# Refining a nanobody against a GGDEF domain

A tyrosine closes one helix of the target, just before a glycine turns the chain into the next. This landmark belongs to a GGDEF domain-containing protein from Anaerostipes, against which a nanobody was varied. All structures and outcomes here were computed, with no affinity measurements behind them.

Target sequence: MFTGDKASARLFCMERDITELKQQQIKLKTSAMLDGSTGLYNKKTSEHMIRQRLGKQSEGQKYALFMIDIDDFKAINDSYGHMEGDAVIAQTALQLKKLFSPADITGRFGGDEFIVFFDEISDRKEIEEKAEKIKEMLRSAGMNVSFSVGIAVSEGRNMTFEVLYKKADSALYATKQRGKDGYTIYTVSEV

Starting nanobody: QVQLVESGGGLVQAGGSLRLSCAASGRTISRYSMGWFRQAPGKERESVAAIGAITSGRHYADSVKGRFTISRDNSKNTVYLQMNSLKPEDTAVYYCAALRNLDGFTADEVLYWGQGTQVTVSS

Modelled complex:
């Protein structure tokens, strides 16, 4: 009688079942963290991760929050259709993934709105270089689409996400008021 | 006004290849989504392939997916349709079109039609 063989087969099947359950749990957790259409972090996860990262900043450590809007996105949908609008969103996400590393926090906050948290900055010129690359990232790929970017730069350990976000949003508004297709950088101090 | 003139049609054996060209004049095509349509004898004109104005995203009818490739060269004001692994059921007059937009990818969205070029695929 092959009782040992049957017991080995059942143990193997149980081990496979536990592995499959773990894989399923990982997939569920990952999908809950990501925007389904772009694969960037969703709004909730982005906010959570940024708050955690801010809480771990050292004194003197610089970081920046980028808020990025696709210029005239409604007009793109109205003039070219929603399939083109969806393609523009997908291309934006693809280019942002190329410009930033997996260590950066890149998320989609709305339909045409994206956010990036970029820290461990040693040279302010890094922020300006990233901003310029974001501004041009679709045009450099041959697509006639521009962006408005608002950037809040800060340092140190007492910054909250809410303060940083409000300042980045104000910078974004300033960019839009100057005719879009550009960026504005504000420095935010601890008070 | 955009004028569209197709070329490259003809007789080809099944399994063969053809490349259609659509030369545009009057205005640049860079501002238009572009498409190819076809009409077989006794049938309605149907969508074949389209390419987006902004992203150059490519879209195909299920019947040609994997066999046909649409492309554009804005510097030459030209759209192409590479047709591989041709079948007798691909026999039709092929029309280049400038589209209002890609939603639905239907004849209702066509702003300007070309004159058409005949493609005949023999068994």
């Amino acid at each position: 009688m092959f009782t040992g063989d049957k017991a080995s087969a059942r143990l193997f099947c149980m081990e496979r079942d536990i592995t499959e359950l773990k894989q399923q749990q990982i997939k569920l957790k990952t999908s809950a963290m990501l925007d389904g259409s772009t694969g960037l972090y969703n709004k909730k996860t982005s906010e959570h991760m940024i708050r955690q990262r801010l809480g771990k900043q050292s004194e003197g450590q610089k970081y920046a929050l980028f808020m990025i809007d696709i210029d005239d996105f409604k007009a793109i949908n109205d003039s070219y259709g929603h399939m083109e609008g969806d393609a523009v969103i997908a291309q934006t996400a693809l280019q942002l993934k190329k410009l930033f590393s997996p260590a950066d926090i890149t998320g989609r906050f709305g339909g045409d709105e994206f956010i990036v948290f970029f820290d461990e900055i040693s040279d302010r010129k890094e922020i300006e270089e990233k901003a310029e690359k974001i501004k041009e990232m679709l045009r450099s790929a041959g697509m006639n689409v521009s962006f408005s970017v608002g950037i809040a730069v800060s340092e140190g350990r007492n910054m909250t996400f809410e303060v940083l976000y409000k300042k980045a949003d104000s910078a974004l508004y300033a960019t839009k008021q100057r005719g879009k297709d550009g960026y504005t950088i504000y420095t935010v101090s601890e008070v | 006004q955009v004028q569209l003139v197709e070329s490259g049609g003809g007789l080809v054996q099944a399994g063969g290849s053809l490349r259609l060209s659509c030369a545009a004049s009057g205005r640049t095509i860079s501002r238009y989504s572009m498409g190819w349509f076809r009409q077989a004898p006794g049938k309605e004109r149907e969508s074949v392939a389209a390419i987006g104005a902004i992203t150059s995203g490519r879209h195909y009818a299920d019947s040609v997916k994997g066999r046909f490739t649409i492309s554009r060269d804005n510097s030459k004001n030209t759209v192409y349709l590479q047709m591989n692994s041709l079948k007798p059921e691909d026999t039709a007059v092929y029309y280049c079109a400038a589209l209002r937009n890609l939603d639905g990818f239907t004849a209702d969205e066509v702003l300007y039609w070309g004159q058409g070029t005949q493609v005949t695929v023999s068994s």

Residues are numbered sequentially along each chain, not by an antibody scheme. A script made each candidate by replacing residues in the parent, the best nanobody so far.

## The three binding loops

The starting nanobody had no reliable pose, so its contacts were unknown. The first candidate combined S33D in CDR1 with T55S in CDR2, and was predicted to bind more weakly. It too lacked a dependable pose, leaving the cause unclear.

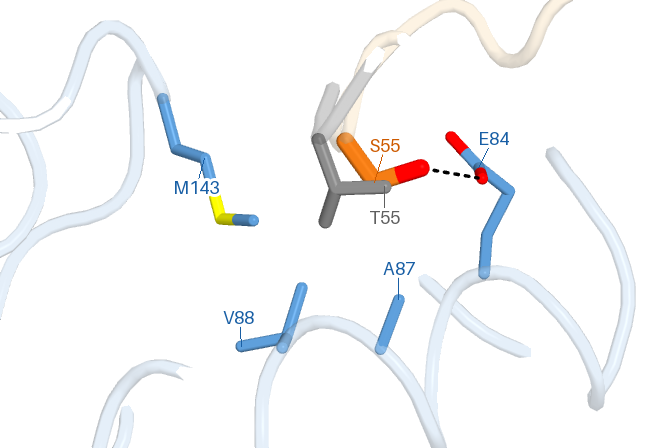
T55S near target E84, A87, V88 and M143, with the old side chain gray, the new one orange and target residues blue. In every panel, a dashed line is a polar contact in that particular model; the discussion ignores those that don't recur across predictions.

Next came A53D in CDR2, with R100A, N101K and D103E in CDR3. The modelled interaction got weaker. Charges had been rearranged, but with neither design convincingly placed, no contact could explain the result.

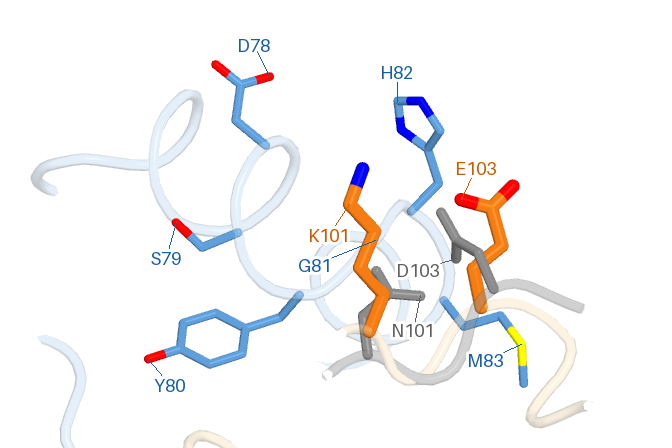
D103E and N101K beside target residues D78 to M83.

I54T, T55N and H59F in CDR2 were then tried with D103A. This candidate came out behind in the prediction, again without a trustworthy pose from which to read a reason.

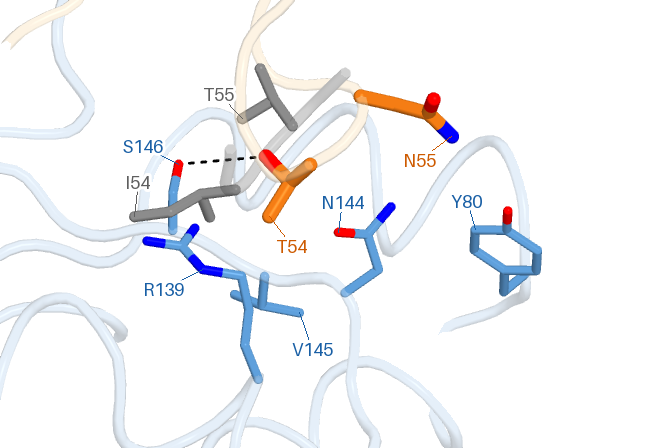
I54T and T55N near target Y80, N144 and V145, with the old binder laid onto the new pose.

## CDR2 and CDR3 at the helices

G57V gave a side chain to a CDR2 glycine with no known contacts. It was expected to enhance affinity, and the candidate became the parent. A credible pose emerged, with V57 resting on the target's A87. Valine probably helped by covering that small nonpolar side chain, and perhaps by restricting a flexible loop.

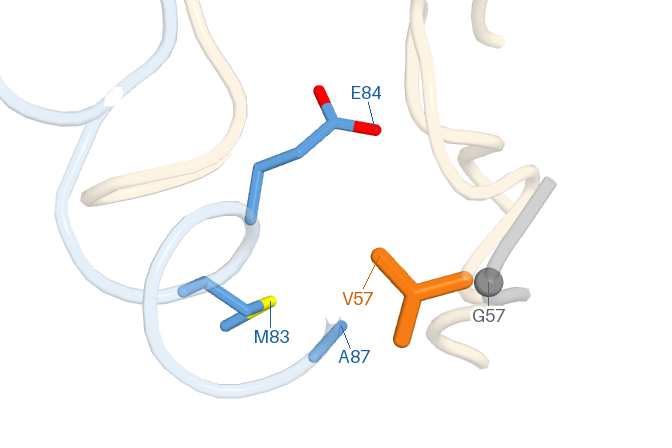
G57V beside target M83, E84 and A87.

I54E and D103L followed. I54 had packed against target I76, Y80 and E84, with a backbone hydrogen bond to E84. D103 had lain against target G81 and H82, hydrogen-bonding to the backbone of H82 and M83. The pair was predicted to bind far more weakly, and the pose was lost. Either replacement could be responsible: glutamate brought charge to a largely nonpolar patch beside an acid, while leucine could not accept the aspartate's hydrogen bonds.

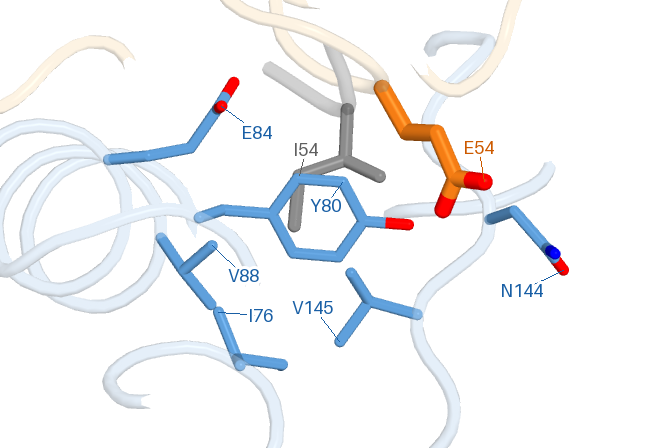
I54E, laid onto the parent's pose, among target I76, Y80, E84 and V145.

N101G and D103S shortened two CDR3 side chains. N101 had rested on target Y80 and G81, next to D103's hydrogen bonds. Predicted affinity was essentially unchanged, and the parent stayed. G101 only grazed Y80, and S103 made a backbone hydrogen bond to H82. However, the nanobody's H59 now packed on target M83, and its L102 formed backbone-to-backbone hydrogen bonds with Y80 and M83. These gains may have offset the losses.

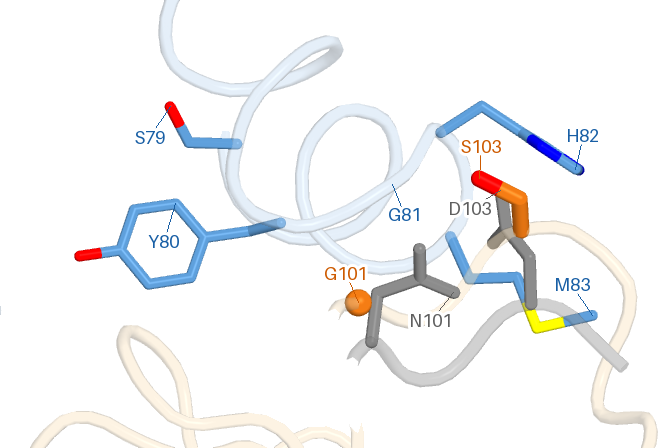
D103S and N101G along target residues S79 to M83.

R58T replaced a CDR2 arginine that had no steady contact with the target. The modelled interaction got stronger, and the replacement was carried forward. T58 merely brushed the target's M83, too little to explain the gain. A shorter, branched side chain may have steadied the loop.

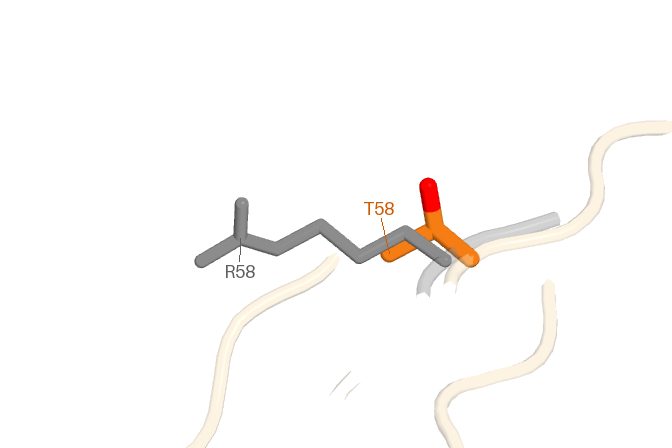
R58T, with no target residue close enough to be drawn.

## Around the target's E84

T55A came with R100E. T55 had hydrogen-bonded to target E84 through both backbone and side chain, and packed on A87, V88 and M143. R100 had only grazed target S79. The candidate was expected to reduce affinity, and it had no reliable pose. Losing the threonine's hydroxyl and packing surface was a plausible cause, although the charge reversal could also have mattered.

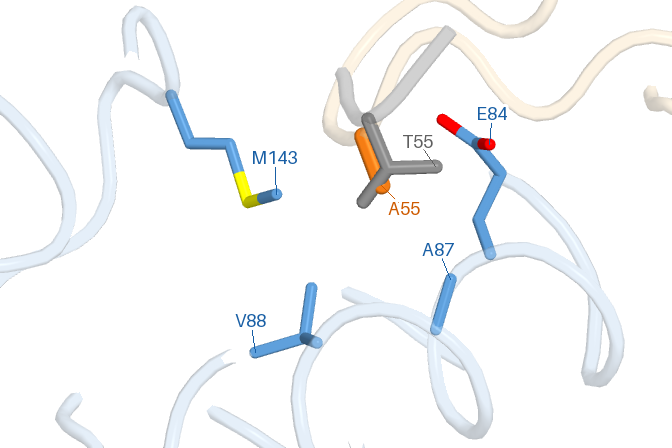
T55A near target E84, A87, V88 and M143.

S33D, I54L, N101G and L102F spanned all three loops. S33 had lightly touched target E84, I54 had packed on I76, Y80 and E84, N101 on Y80, and L102 on M83 and E84. The candidate came out far behind in the prediction, with no dependable pose. Aspartate might have repelled E84, or phenylalanine crowded M83, but no single replacement could be blamed.

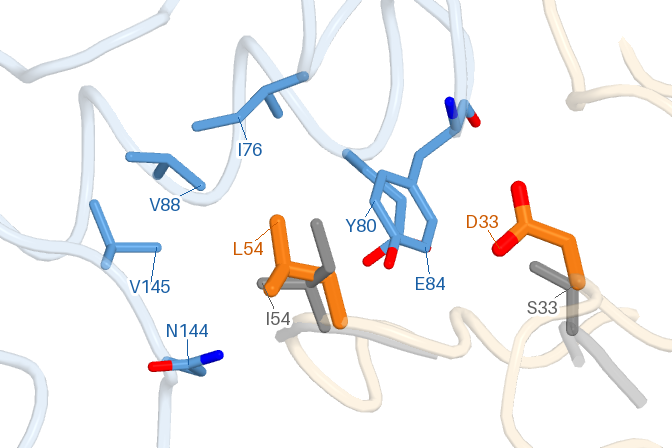
I54L and S33D near target I76, Y80, E84 and V145.

V57K and H59Y altered neighbouring CDR2 contacts: V57 had packed on target E84 and A87, and H59 on M83. The modelled interaction was about as strong as before, so neither was kept. K57 still rested on A87 and Y59 on M83, while the nanobody's T55 gained packing on E84. Lysine's hydrocarbon stem and tyrosine's ring could apparently stand in for the old side chains. No salt bridge to E84 appeared.

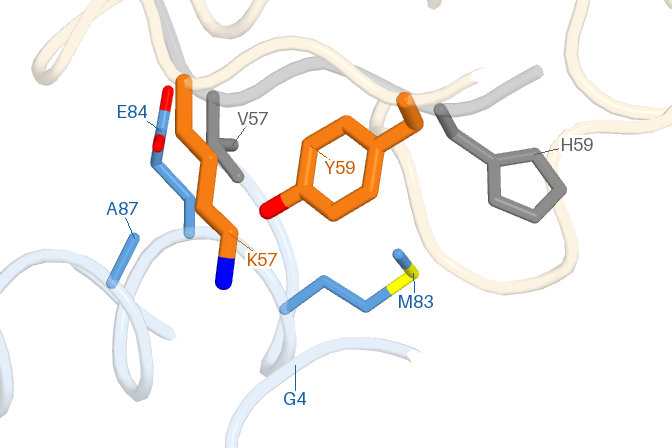
V57K and H59Y beside target M83, E84 and A87.

Another candidate joined G52A, S56E, N101R and L102I. G52 and S56 had each skimmed target E84, while N101 had packed on Y80 and L102 on M83 and E84. It was predicted to bind much more weakly, and could no longer be placed with confidence. A new acid near E84 or a bulky arginine at Y80 might have interfered, though their effects were not separated.

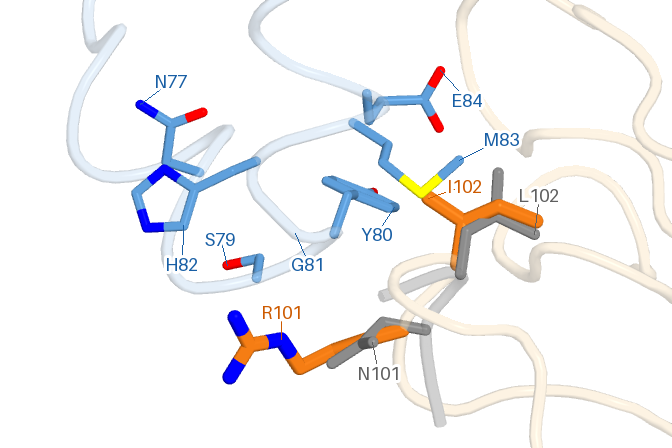
N101R and L102I near target Y80, G81, M83 and E84.

## The patch beside the target's Y80

I54L and L102I returned, now with G104S and D108E in CDR3. I54 had packed on target I76, Y80 and E84, and L102 on M83 and E84. The other two positions had no steady contacts. This combination was expected to enhance affinity and became the parent.

L54 kept the contacts with I76 and Y80 and the backbone hydrogen bond to E84, but traded packing on E84 for the target's N144 and V145. I102 packed on M83 alone, while S104 and E108 made no lasting contact. Leucine's different branching may have fitted the patch better, though the credit belonged to the group. Both I54L and L102I had appeared in poorly performing candidates, showing why a combination cannot settle the worth of each member.

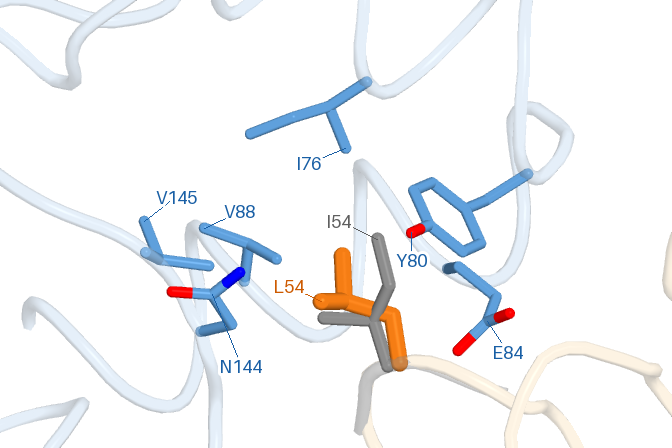
I54L among target I76, Y80, E84, N144 and V145.

L54W and I102R then enlarged the side chains lying on that patch and on target M83, respectively. The modelled interaction got far weaker, and no reliable pose remained. Tryptophan may have been too large for the space, and arginine's charge a poor match for methionine.

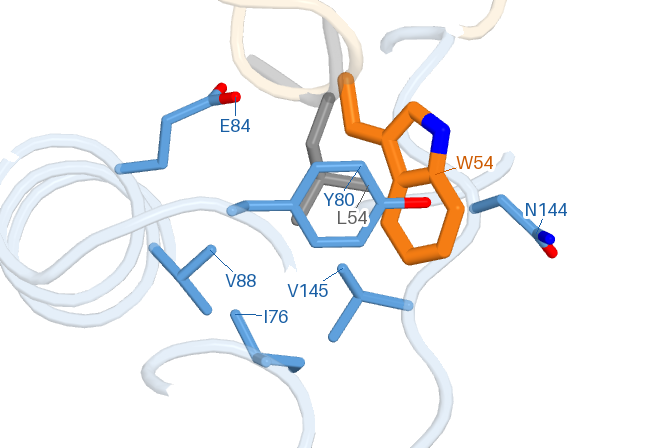
L54W, laid onto the parent's pose, among target I76, Y80, N144 and V145.

In CDR1, R31E accompanied S33A. R31 had made no steady contact, and S33 had just touched target E84. The candidate came out ahead in the prediction, and both replacements were kept. E31 grazed the target's Y80, and A33 had no consistent partner. Such sparse contacts did not explain the gain, which may have come from altered charge or loop shape.

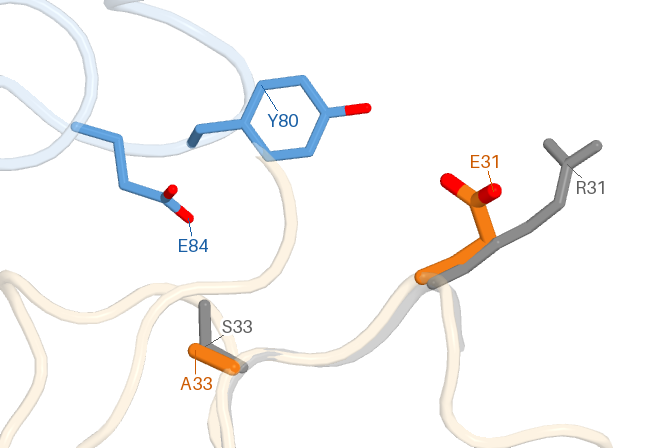
S33A and R31E near target Y80 and E84.

## The target's M83 and the adjoining turn

V57H, N101V, I102L and D103G were made together. V57 had packed on target M83, E84 and A87, N101 on Y80 and G81, and I102 on M83. D103 had rested on G81 and hydrogen-bonded to the backbone of H82 and M83. The candidate was expected to reduce affinity greatly.

V101 retained the old contacts, and L102 packed on M83 and E84. However, H57 kept only A87, G103 scarcely reached M83, and the nanobody's L54 lost target N144. The missing hydrogen bonds and thinner CDR2 packing probably both contributed.

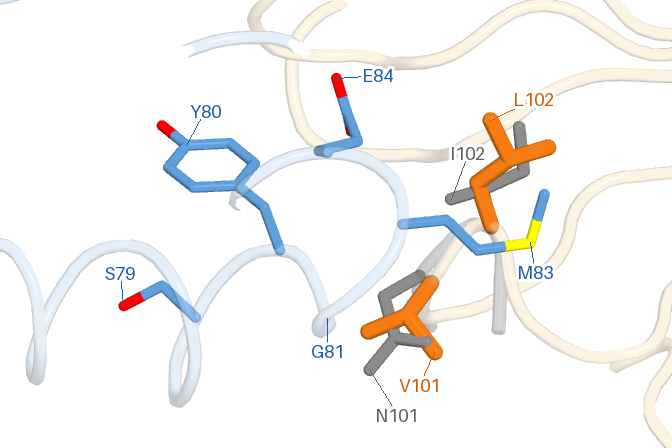
N101V and I102L beside target Y80, G81, M83 and E84.

S56G removed a CDR2 side chain at a position that had only brushed target E84. Predicted affinity held level, and the parent was retained. Glycine made the same faint contact, suggesting that the serine's hydroxyl contributed little.

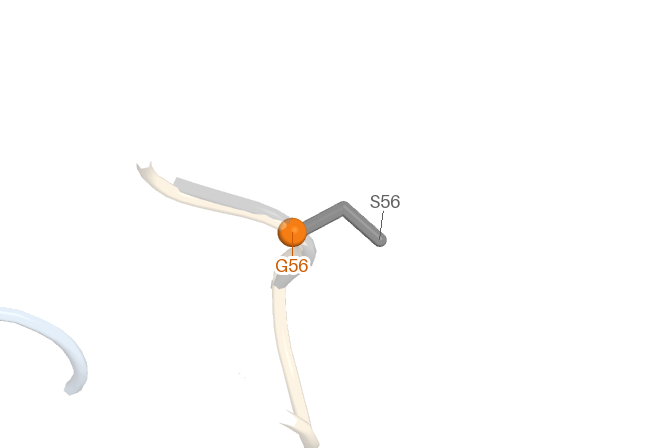
S56G, with no target residue close enough to be drawn.

D103S, this time alone, shortened the aspartate that lay on target G81 and bonded to the backbone of H82 and M83. It was predicted to bind more weakly. S103 kept only the hydrogen bond to M83, and the nanobody's V57 lost its packing on that residue. Aspartate's two oxygens probably held the start of the helix better than one hydroxyl could. The earlier neutral result with serine had come in a different parent, with N101G and extra backbone bonds.

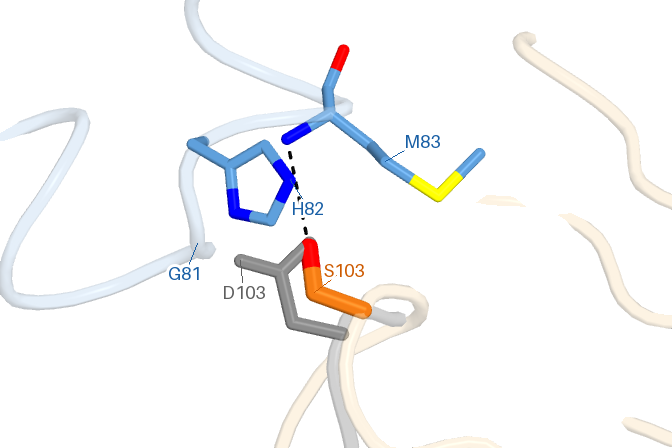
D103S beside target G81, H82 and M83.

## What the target wants from a binder

The best design carried R31E, S33A, I54L, G57V, R58T, L102I, G104S and D108E. It was predicted to bind far more tightly than the start, although its modelled interface was only moderately confident.

Final nanobody: QVQLVESGGGLVQAGGSLRLSCAASGRTISEYAMGWFRQAPGKERESVAAIGALTSVTHYADSVKGRFTISRDNSKNTVYLQMNSLKPEDTAVYYCAALRNIDSFTAEEVLYWGQGTQVTVSS

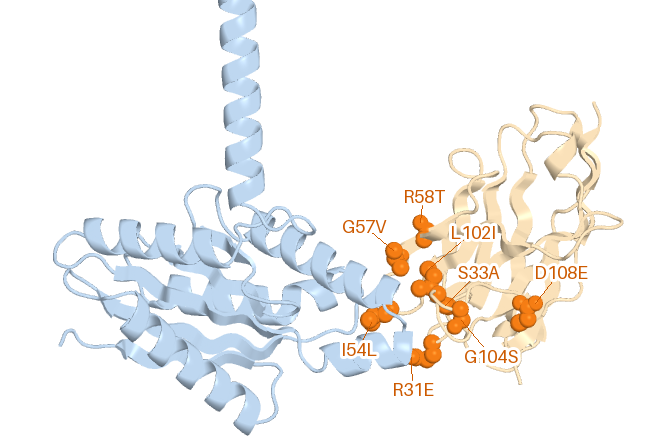
The final complex, with the target pale blue, the nanobody pale orange and side chains that differ from the start as orange spheres.

The predictions favored a CDR2 that combined hydrogen bonding with compact nonpolar packing. The backbones of A53, L54 and T55 bonded to the target's E84, as did the T55 side chain. Position 54 suited a medium aliphatic residue against target I76, Y80, N144 and V145, with A53 also resting on Y80. T55 covered target A87 and M143, valine at 57 spanned M83, E84 and A87, and a ring at 59, histidine or tyrosine, lay on M83.

In CDR3, they favored asparagine at 101 against target Y80 and G81, isoleucine or leucine at 102 against M83, and aspartate at 103 for the backbone of H82 and M83. Away from the main contacts, they preferred threonine to arginine at 58.

The predictions argued against shortening D103 on its own. More tentatively, since the evidence came from combinations, they disfavored charged or bulky aromatic residues at 54 and 102, loss of the T55 hydroxyl, and new acids close to the target's E84.